# Nanobody variants against a Microbulbifer YchJ-like protein

This site asks a binder to cover exposed aromatic side chains and prolines while also accommodating charged groups, including an arginine and a glutamate that lie close together. Nonpolar surface favors burial, whereas a buried charge needs a partner. The target is the YchJ-like middle NTF2-like domain-containing protein from Microbulbifer, possibly a single domain of it, and the binder is a 120-residue nanobody. All structures and binding outcomes here come from computation, and none has been measured.

Target sequence: MSQLCHCCSGKPFAHCCGLYLSGQAYPNTAEALMRSRFSAYVTGNLPYLRKSWHPDTCPDLSADDLNTDWCRLEVVKSKQGLKKSVVEFTAWFRNGDGSGESALHEISLFKLYKKRWVYVEPLSDWP

Starting nanobody: EVQLVESGGGLVKPGGSLRLSCAASGFTGAPNSTAWFRQAPGKEREFVSAISWERVTKYADSVKGRFTISRDNAKNSLYLQMNSLRAEDTAVYYCAAELTGADGYSFLYWGQGTLVTVSS

Here is the predicted structure of the unmutated complex.
């Protein structure tokens, strides 16, 4: 019996983000990278988050940044380009006080860096 | 109830510094996107700076190199360090947070603002 992937793709973990988190492969698309980064947050894989981040924008992450109880992901849409890609998603987390769930909505920029897709920054639609 | 309360505004001479604070309540300080905006008299509100929950920062060109945004998730607070202040920085400064509910819909929350006056 196989565990379903944390990223909510409906695929077994071992055949989805597990390939990427284990280092067997690296995501070929920004959507696959984004899903793998979500799974890295769920599993507390700080090295994977750093490795998949553009070095110009990577913050000083610590274990304290991985305490959110992420529970569901929905990819709203993605636009895969040759050098730049965009993924829009909603991710849910359980509130620490037991009050139910809240979410994060983001439109994320990804770039091709040294032949790998990496996360760069959120694209803000601030008014 | 979500509330954002700015503080730290005041009167300062050109070249001076101020640090604005925004205290948030009514949510956990969990993953969200937060920002500073400003509005000068008679002008439209304009973007100043934003910081993601992962602390990726963005700045308007007019403030780059002079202003620094930061956040302290433990204190549920957002900050704006303003250095080398100029007369054109005079405005009411607002903090904002984008929060997303369990239904997947996002809403912008705004503070009441704090006045910064840069004057000789």

Numbering is sequential along each chain and follows no antibody scheme. At the start, the binder's CDR1 rests on target T68, W70 and F93, its CDR2 reaches target R37, Y41 and D65, and its CDR3 pairs with the backbone of target A103. Several framework and loop residues surround target W126.

1. E98K, in CDR3, scores above the starting design and becomes the running best. The glutamate only grazes target W126, whereas the lysine lies against it. A positive charge may also suit the neighborhood of target D125. The pose shifts, giving binder A30 a backbone hydrogen bond to target A103 and costing binder E54 its salt bridge to target R37, so the effect need not be local.

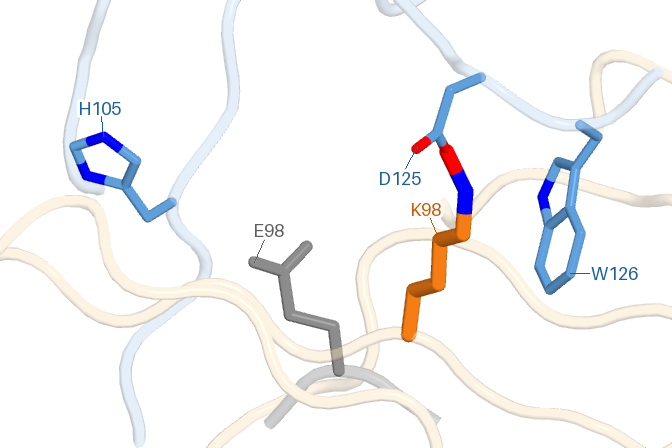
E98K is shown with the old side chain in gray, the new one in orange, and target H105, D125 and W126 in blue. In every panel, a dashed line is a polar contact in that particular model; the text goes by what most predictions agree on, which may be fewer bonds.

2. G29F, in CDR1, scores below the running best and is set aside. The glycine lies at the edge of target A103, and the phenylalanine finds no steady partner. As the pose moves, binder P31 settles on target T68, W70 and F93, but binder A30 loses target F93, A103 and L104. Replacing a flexible glycine plausibly reshapes the loop.

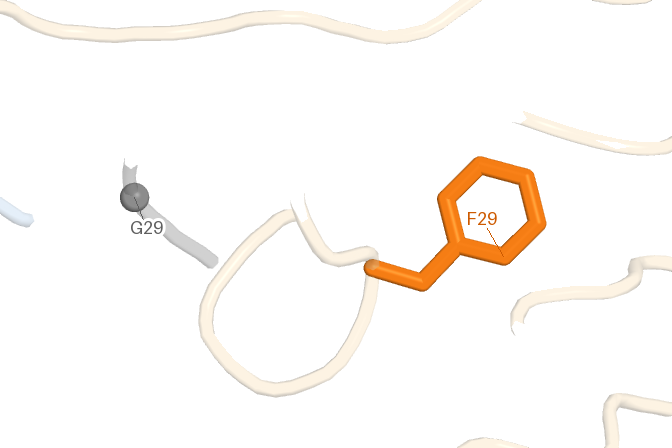
G29F is shown with the old binder laid onto the new pose and no target residue near enough to draw.

3. E54Y+R55N, in CDR2, scores far below the running best. Beforehand, binder E54 hydrogen-bonds to target Y119, and binder R55 lies against target P59 and forms a salt bridge with target D65. The variant cannot be placed reliably, so its contacts are unknown. Losing both charges or adding a bulky ring could be responsible.

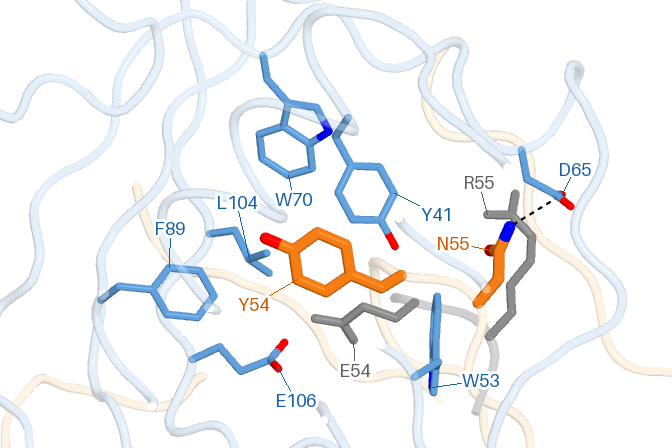
E54Y+R55N is shown with target Y41, W53, D65, W70, F89, L104 and E106.

4. E54R alone also scores far below the running best. The arginine keeps the glutamate's contacts with target W53 and Y119 and turns a like-charge encounter with target E106 into a salt bridge. However, it sits close to the positive target R37, and the pose shifts, pulling binder A30 off target A103 and L104. Satisfying one charge in this mixed pocket appears to create a worse conflict with the other.

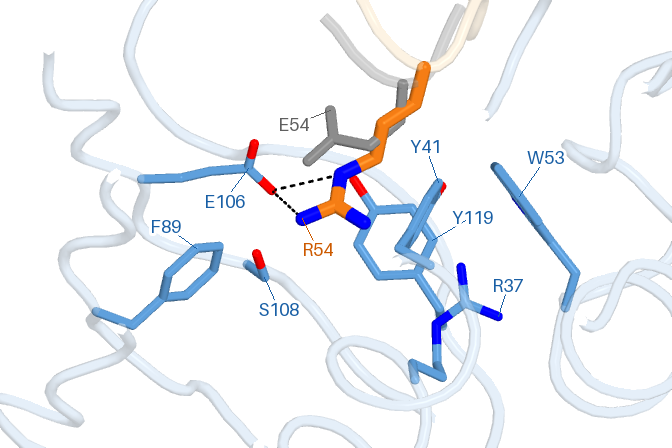
E54R is shown among target R37, Y41, W53, E106 and Y119.

5. G101Y, in CDR3, scores about level with the running best and is not kept. Glycine and tyrosine alike only brush target H105. The ring adds no substantial contact, which suggests that this position has room for bulk but little to offer it.

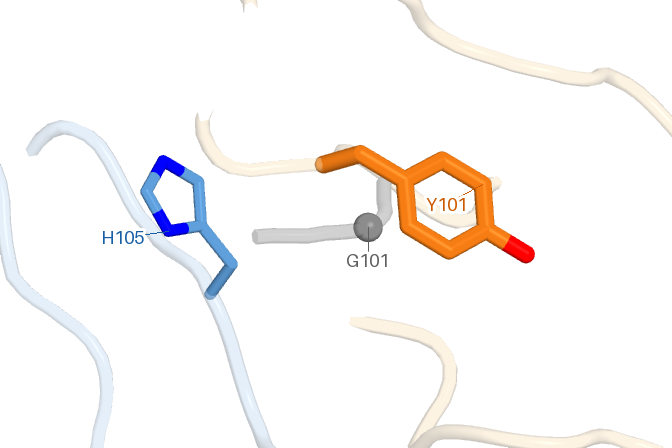
G101Y is shown beside target H105.

6. With S52L+K58Q, both in CDR2, the design scores far below the running best. The serine rests against target P122, while the lysine has only marginal contact with target E121. No dependable pose emerges for the variant. A branched leucine may be too large for the serine's place, although the pair does not separate that from the loss of the lysine's charge.

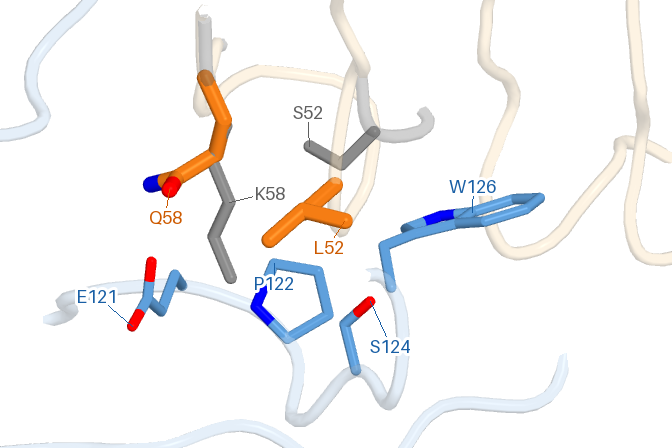
S52L+K58Q is laid onto the earlier design's pose, with target E121, P122, S124 and W126.

7. G29F+T34M, both in CDR1, scores above the running best, and both substitutions join E98K. Binder F29 again has no steady partner, and position 34 merely trades a glancing contact with target W126 for one with P127. In the shifted pose, binder T28 reaches target F93 and hydrogen-bonds to N95, while binder A30 loses its contacts. Comparison with round 2 points to T34M as the difference, at least alongside F29. Its own contacts do not explain the gain, so it may act through loop shape.

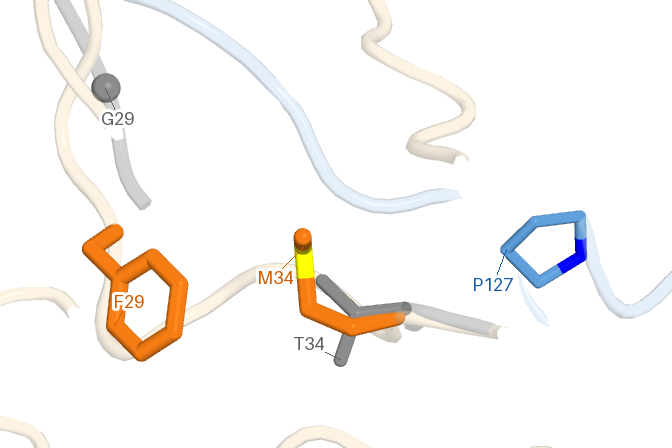
G29F+T34M is shown with target P127, the old binder laid onto the new pose.

8. K98S scores below the new running best. The lysine in CDR3 now leans on target P127, and the shorter serine makes no lasting contact. The pose also changes: the backbone hydrogen bond from binder T100 to target A103 gives way to one from binder L99 to target H105. The lysine's reach or charge may help hold CDR3 in position.

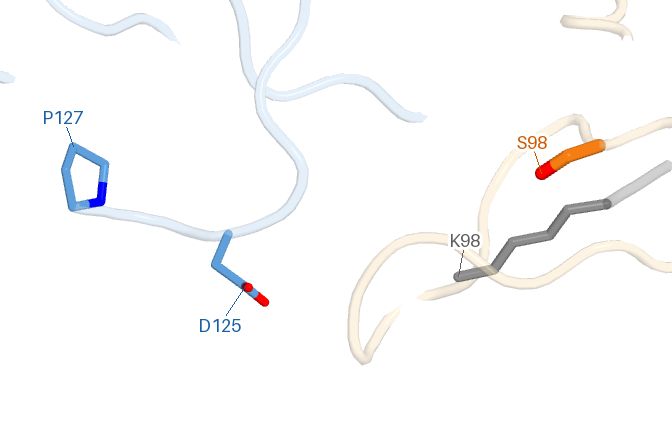
K98S is shown with target D125 and P127.

9. The CDR2 pair S52K+R55H scores far below the running best. The lysine keeps the serine's contact with target P122 and adds a salt bridge to target D125. The histidine stays on target P59 but lacks the arginine's salt bridge to D65, and binder E54 loses its bridge to target R37. One new ion pair apparently does not repay the two lost, though neither substitution can be blamed alone.

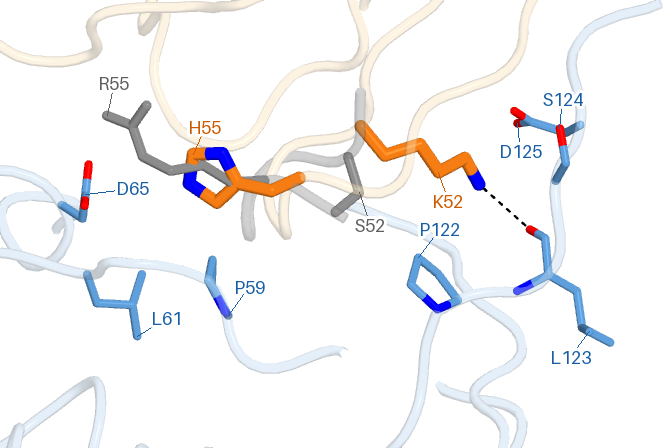
S52K+R55H is shown with target P59, L61, D65 and P122 through D125.

10. E54S+G101V, spanning CDR2 and CDR3, scores below the running best. Binder E54 forms a salt bridge with target R37 and hydrogen bonds with target Y41 and Y119. Serine keeps the Y119 bond and contact with target W53 but loses R37 and Y41. The valine, like the glycine, only skims target S102 and A103. Since position 101 tolerates tyrosine, E54S is the likelier cause.

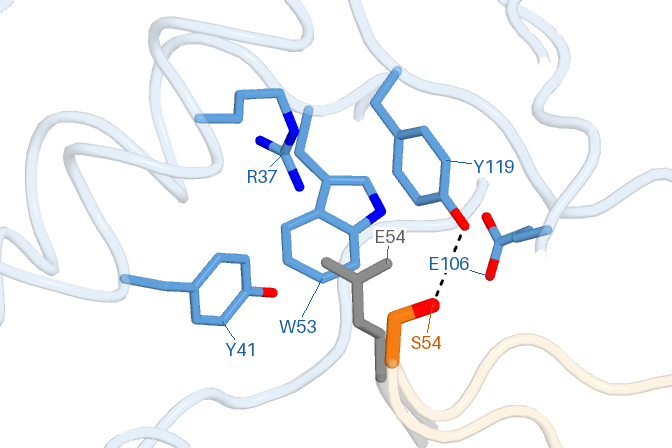
E54S is shown with target R37, Y41, W53, E106 and Y119.

11. Combining P31N in CDR1 with I51Y in CDR2 gives a design that scores below the running best. The proline fits against target T68, W70 and F93, whereas asparagine gains a hydrogen bond to T68 but leaves W70. Position 51 loses its faint contact with target W126, and binder T28 loses its bond to target N95. A rigid nonpolar ring probably suits this aromatic patch better than an amide, although the tyrosine may contribute to the drop.

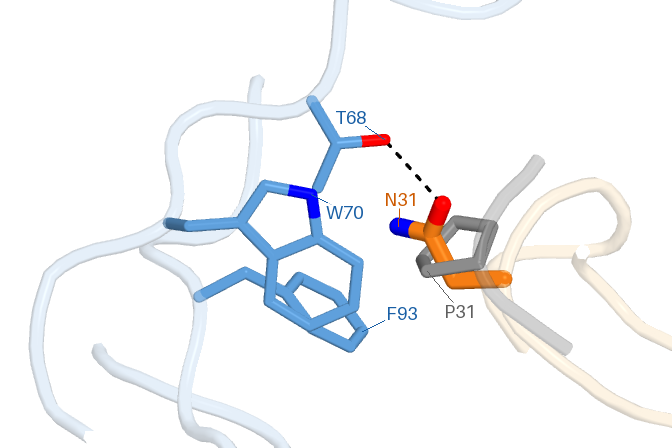
P31N is shown against target T68, W70 and F93.

12. I51N+L108F scores about the same as the running best, which stays in place. In CDR3, the phenylalanine covers target W126 as well as the P127 that leucine reaches. In CDR2, the asparagine gives up the isoleucine's slight contact with target W126. Either both substitutions matter little, or the extra aromatic contact offsets a cost at position 51.

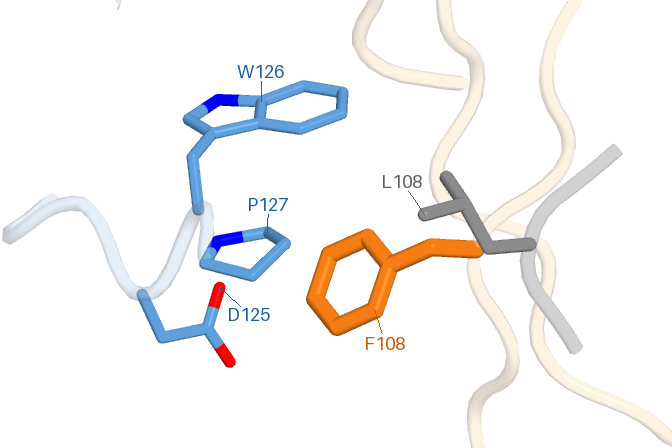
L108F is shown with target D125, W126 and P127.

13. E54S+K98A scores far below the running best. The serine in CDR2 touches only target W53, losing the glutamate's polar links to R37, Y41 and Y119. The alanine in CDR3 meets target W126 in place of P127, and binder W53 comes away from target W70. The drop exceeds that of round 10, consistent with a separate cost for shortening binder K98, as round 8 suggests.

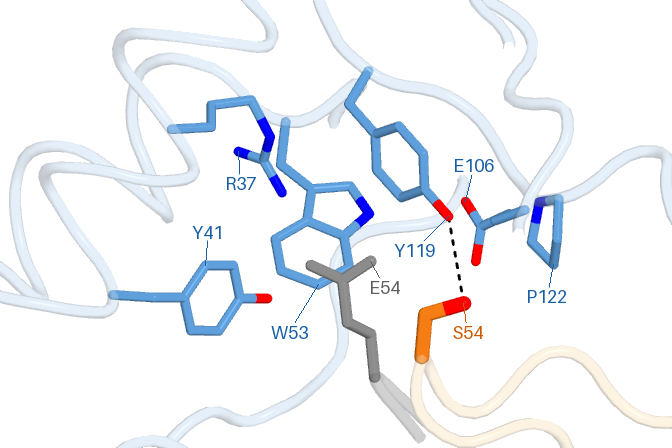
E54S is shown with target R37, Y41, W53, E106, Y119 and P122.

14. S33Y+R55H scores above the running best, and both substitutions are carried forward. In CDR1, the serine touches only target P127, while the tyrosine spreads across L104, P122, D125, W126 and P127 and hydrogen-bonds to E106. In CDR2, the histidine keeps contact with target P59 and D65, replacing the arginine's salt bridge with a hydrogen bond. A ring that covers nonpolar surface and offers a hydroxyl to an acid is a plausible source of the gain, but S33Y is not tested alone.

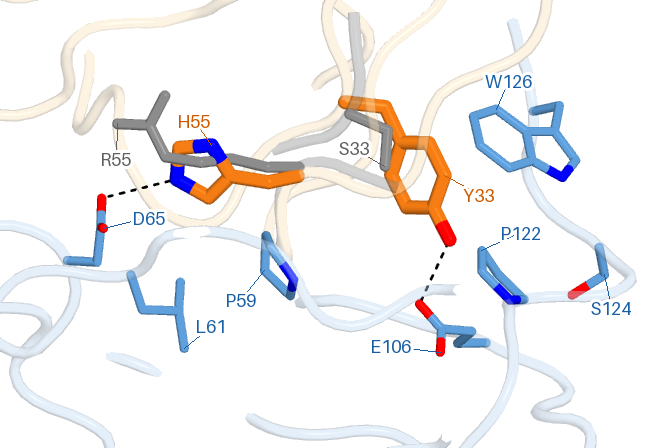
S33Y+R55H is shown with target P59, L61, D65, E106, P122, S124 and W126.

15. T28Y+E54W scores far below this running best. In CDR1, the tyrosine keeps target F93 and reaches G96 but forfeits the threonine's hydrogen bond to N95. In CDR2, the tryptophan adds contact with target W70 and L104 and bonds to E106, at the expense of the glutamate's polar links to R37, Y41 and Y119. Binder W53 meanwhile loses target L104 and E106, so the new ring seems partly to take over its neighbor's contacts.

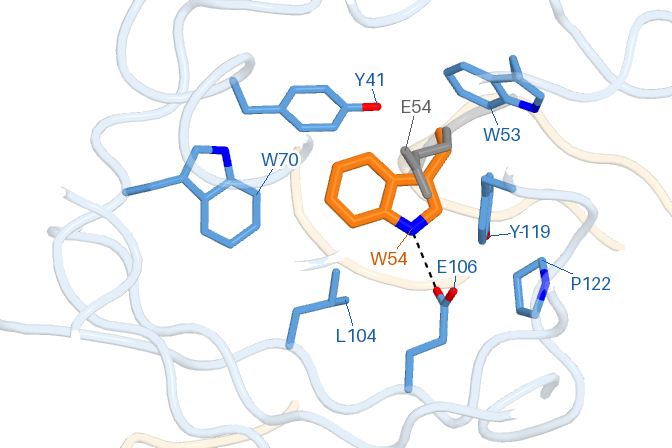
E54W is shown among target Y41, W53, W70, L104, E106, Y119 and P122.

16. T28Y+S52Y likewise scores far below the running best. Binder Y28 stays on target F93 and hydrogen-bonds to T68 instead of N95. Where binder S52 rests on target W126, Y52 lies on P122 and hydrogen-bonds to W126 and the S124 backbone. Binder Y33 loses target P122, D125 and P127, which suggests crowding by the larger residue at 52. T28Y is shared with round 15 and may also be costly.

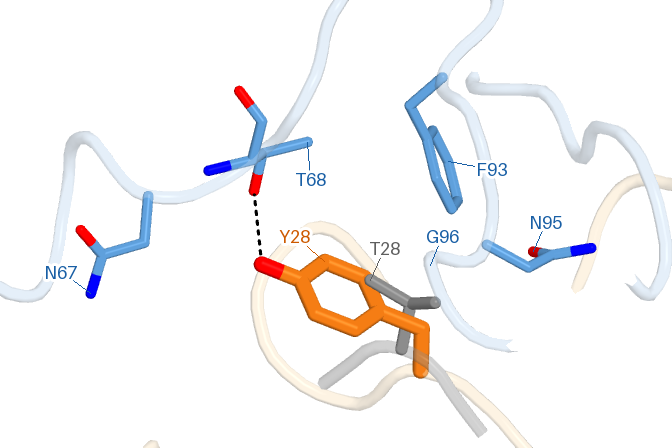
T28Y is shown with target N67, T68, F93, N95 and G96.

17. With E54A+A102S, the design scores below the running best. The alanine in CDR2 retains only target W53, giving up the glutamate's salt bridge and both hydrogen bonds. In CDR3, position 102 keeps its backbone hydrogen bond to target W92 and its contact with E101. The missing carboxylate at 54 is therefore the more probable cause.

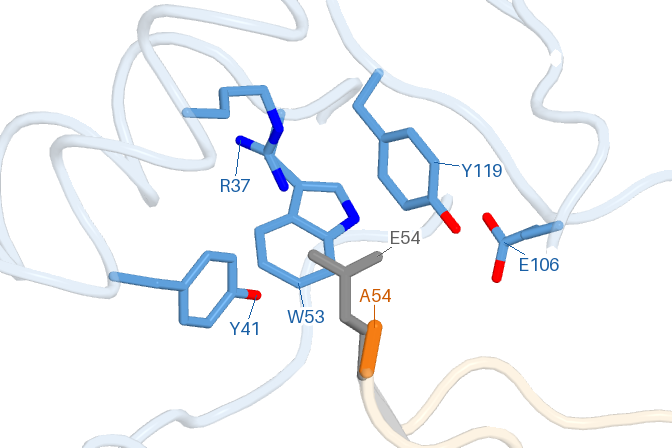
E54A is shown with target R37, Y41, W53, E106 and Y119.

The best design overall is that of round 14, carrying G29F+S33Y+T34M+R55H+E98K. It scores far above the start, and its interface is predicted with confidence.

Final nanobody: EVQLVESGGGLVKPGGSLRLSCAASGFTFAPNYMAWFRQAPGKEREFVSAISWEHVTKYADSVKGRFTISRDNAKNSLYLQMNSLRAEDTAVYYCAAKLTGADGYSFLYWGQGTLVTVSS

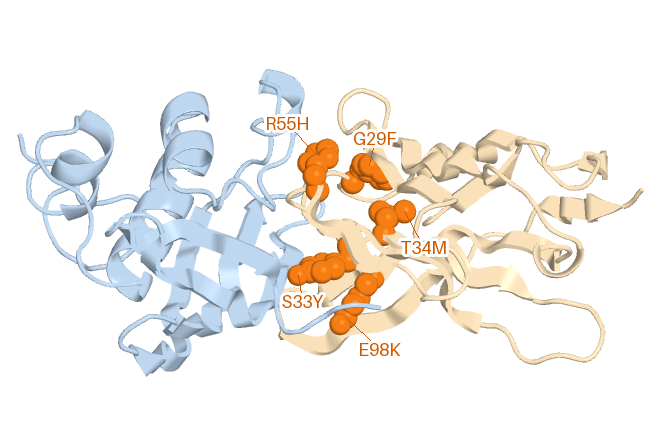
The whole final complex is shown with the target in pale blue, the binder in pale orange, and the side chains that differ from the start as orange spheres.

The predictions favor a binder that encloses the target's C-terminal segment from P122 to P127. In the best design, binder Y33 spans this surface and bonds to target E106, while binder A35, A50, V56 and L108 supply nonpolar contact. Position 98 does best with a long, positive side chain, and the lysine there finishes in a salt bridge with target D125. Binder P31 covers the patch at target W70 and F93, with T28 adding a hydrogen bond to target N95, and binder T100 and A102 attach to the target's strands through their backbones. Binder F29 is favored only together with M34.

In CDR2, the predictions favor keeping binder W53 against target Y41, W70 and L104, a glutamate at 54 facing target R37, Y41 and Y119, and a hydrogen-bond donor at 55 that reaches target D65. They argue against replacing binder E54, despite its nearness to target E106, since every design that does so scores lower, although only E54R is tested alone. They also argue against enlarging binder S52, as all three pairs that do so score far lower. Added bulk at binder 101 or 108 shows no predicted benefit, and a new salt bridge or hydrogen bond is a poor guide unless it is weighed against the contacts it displaces.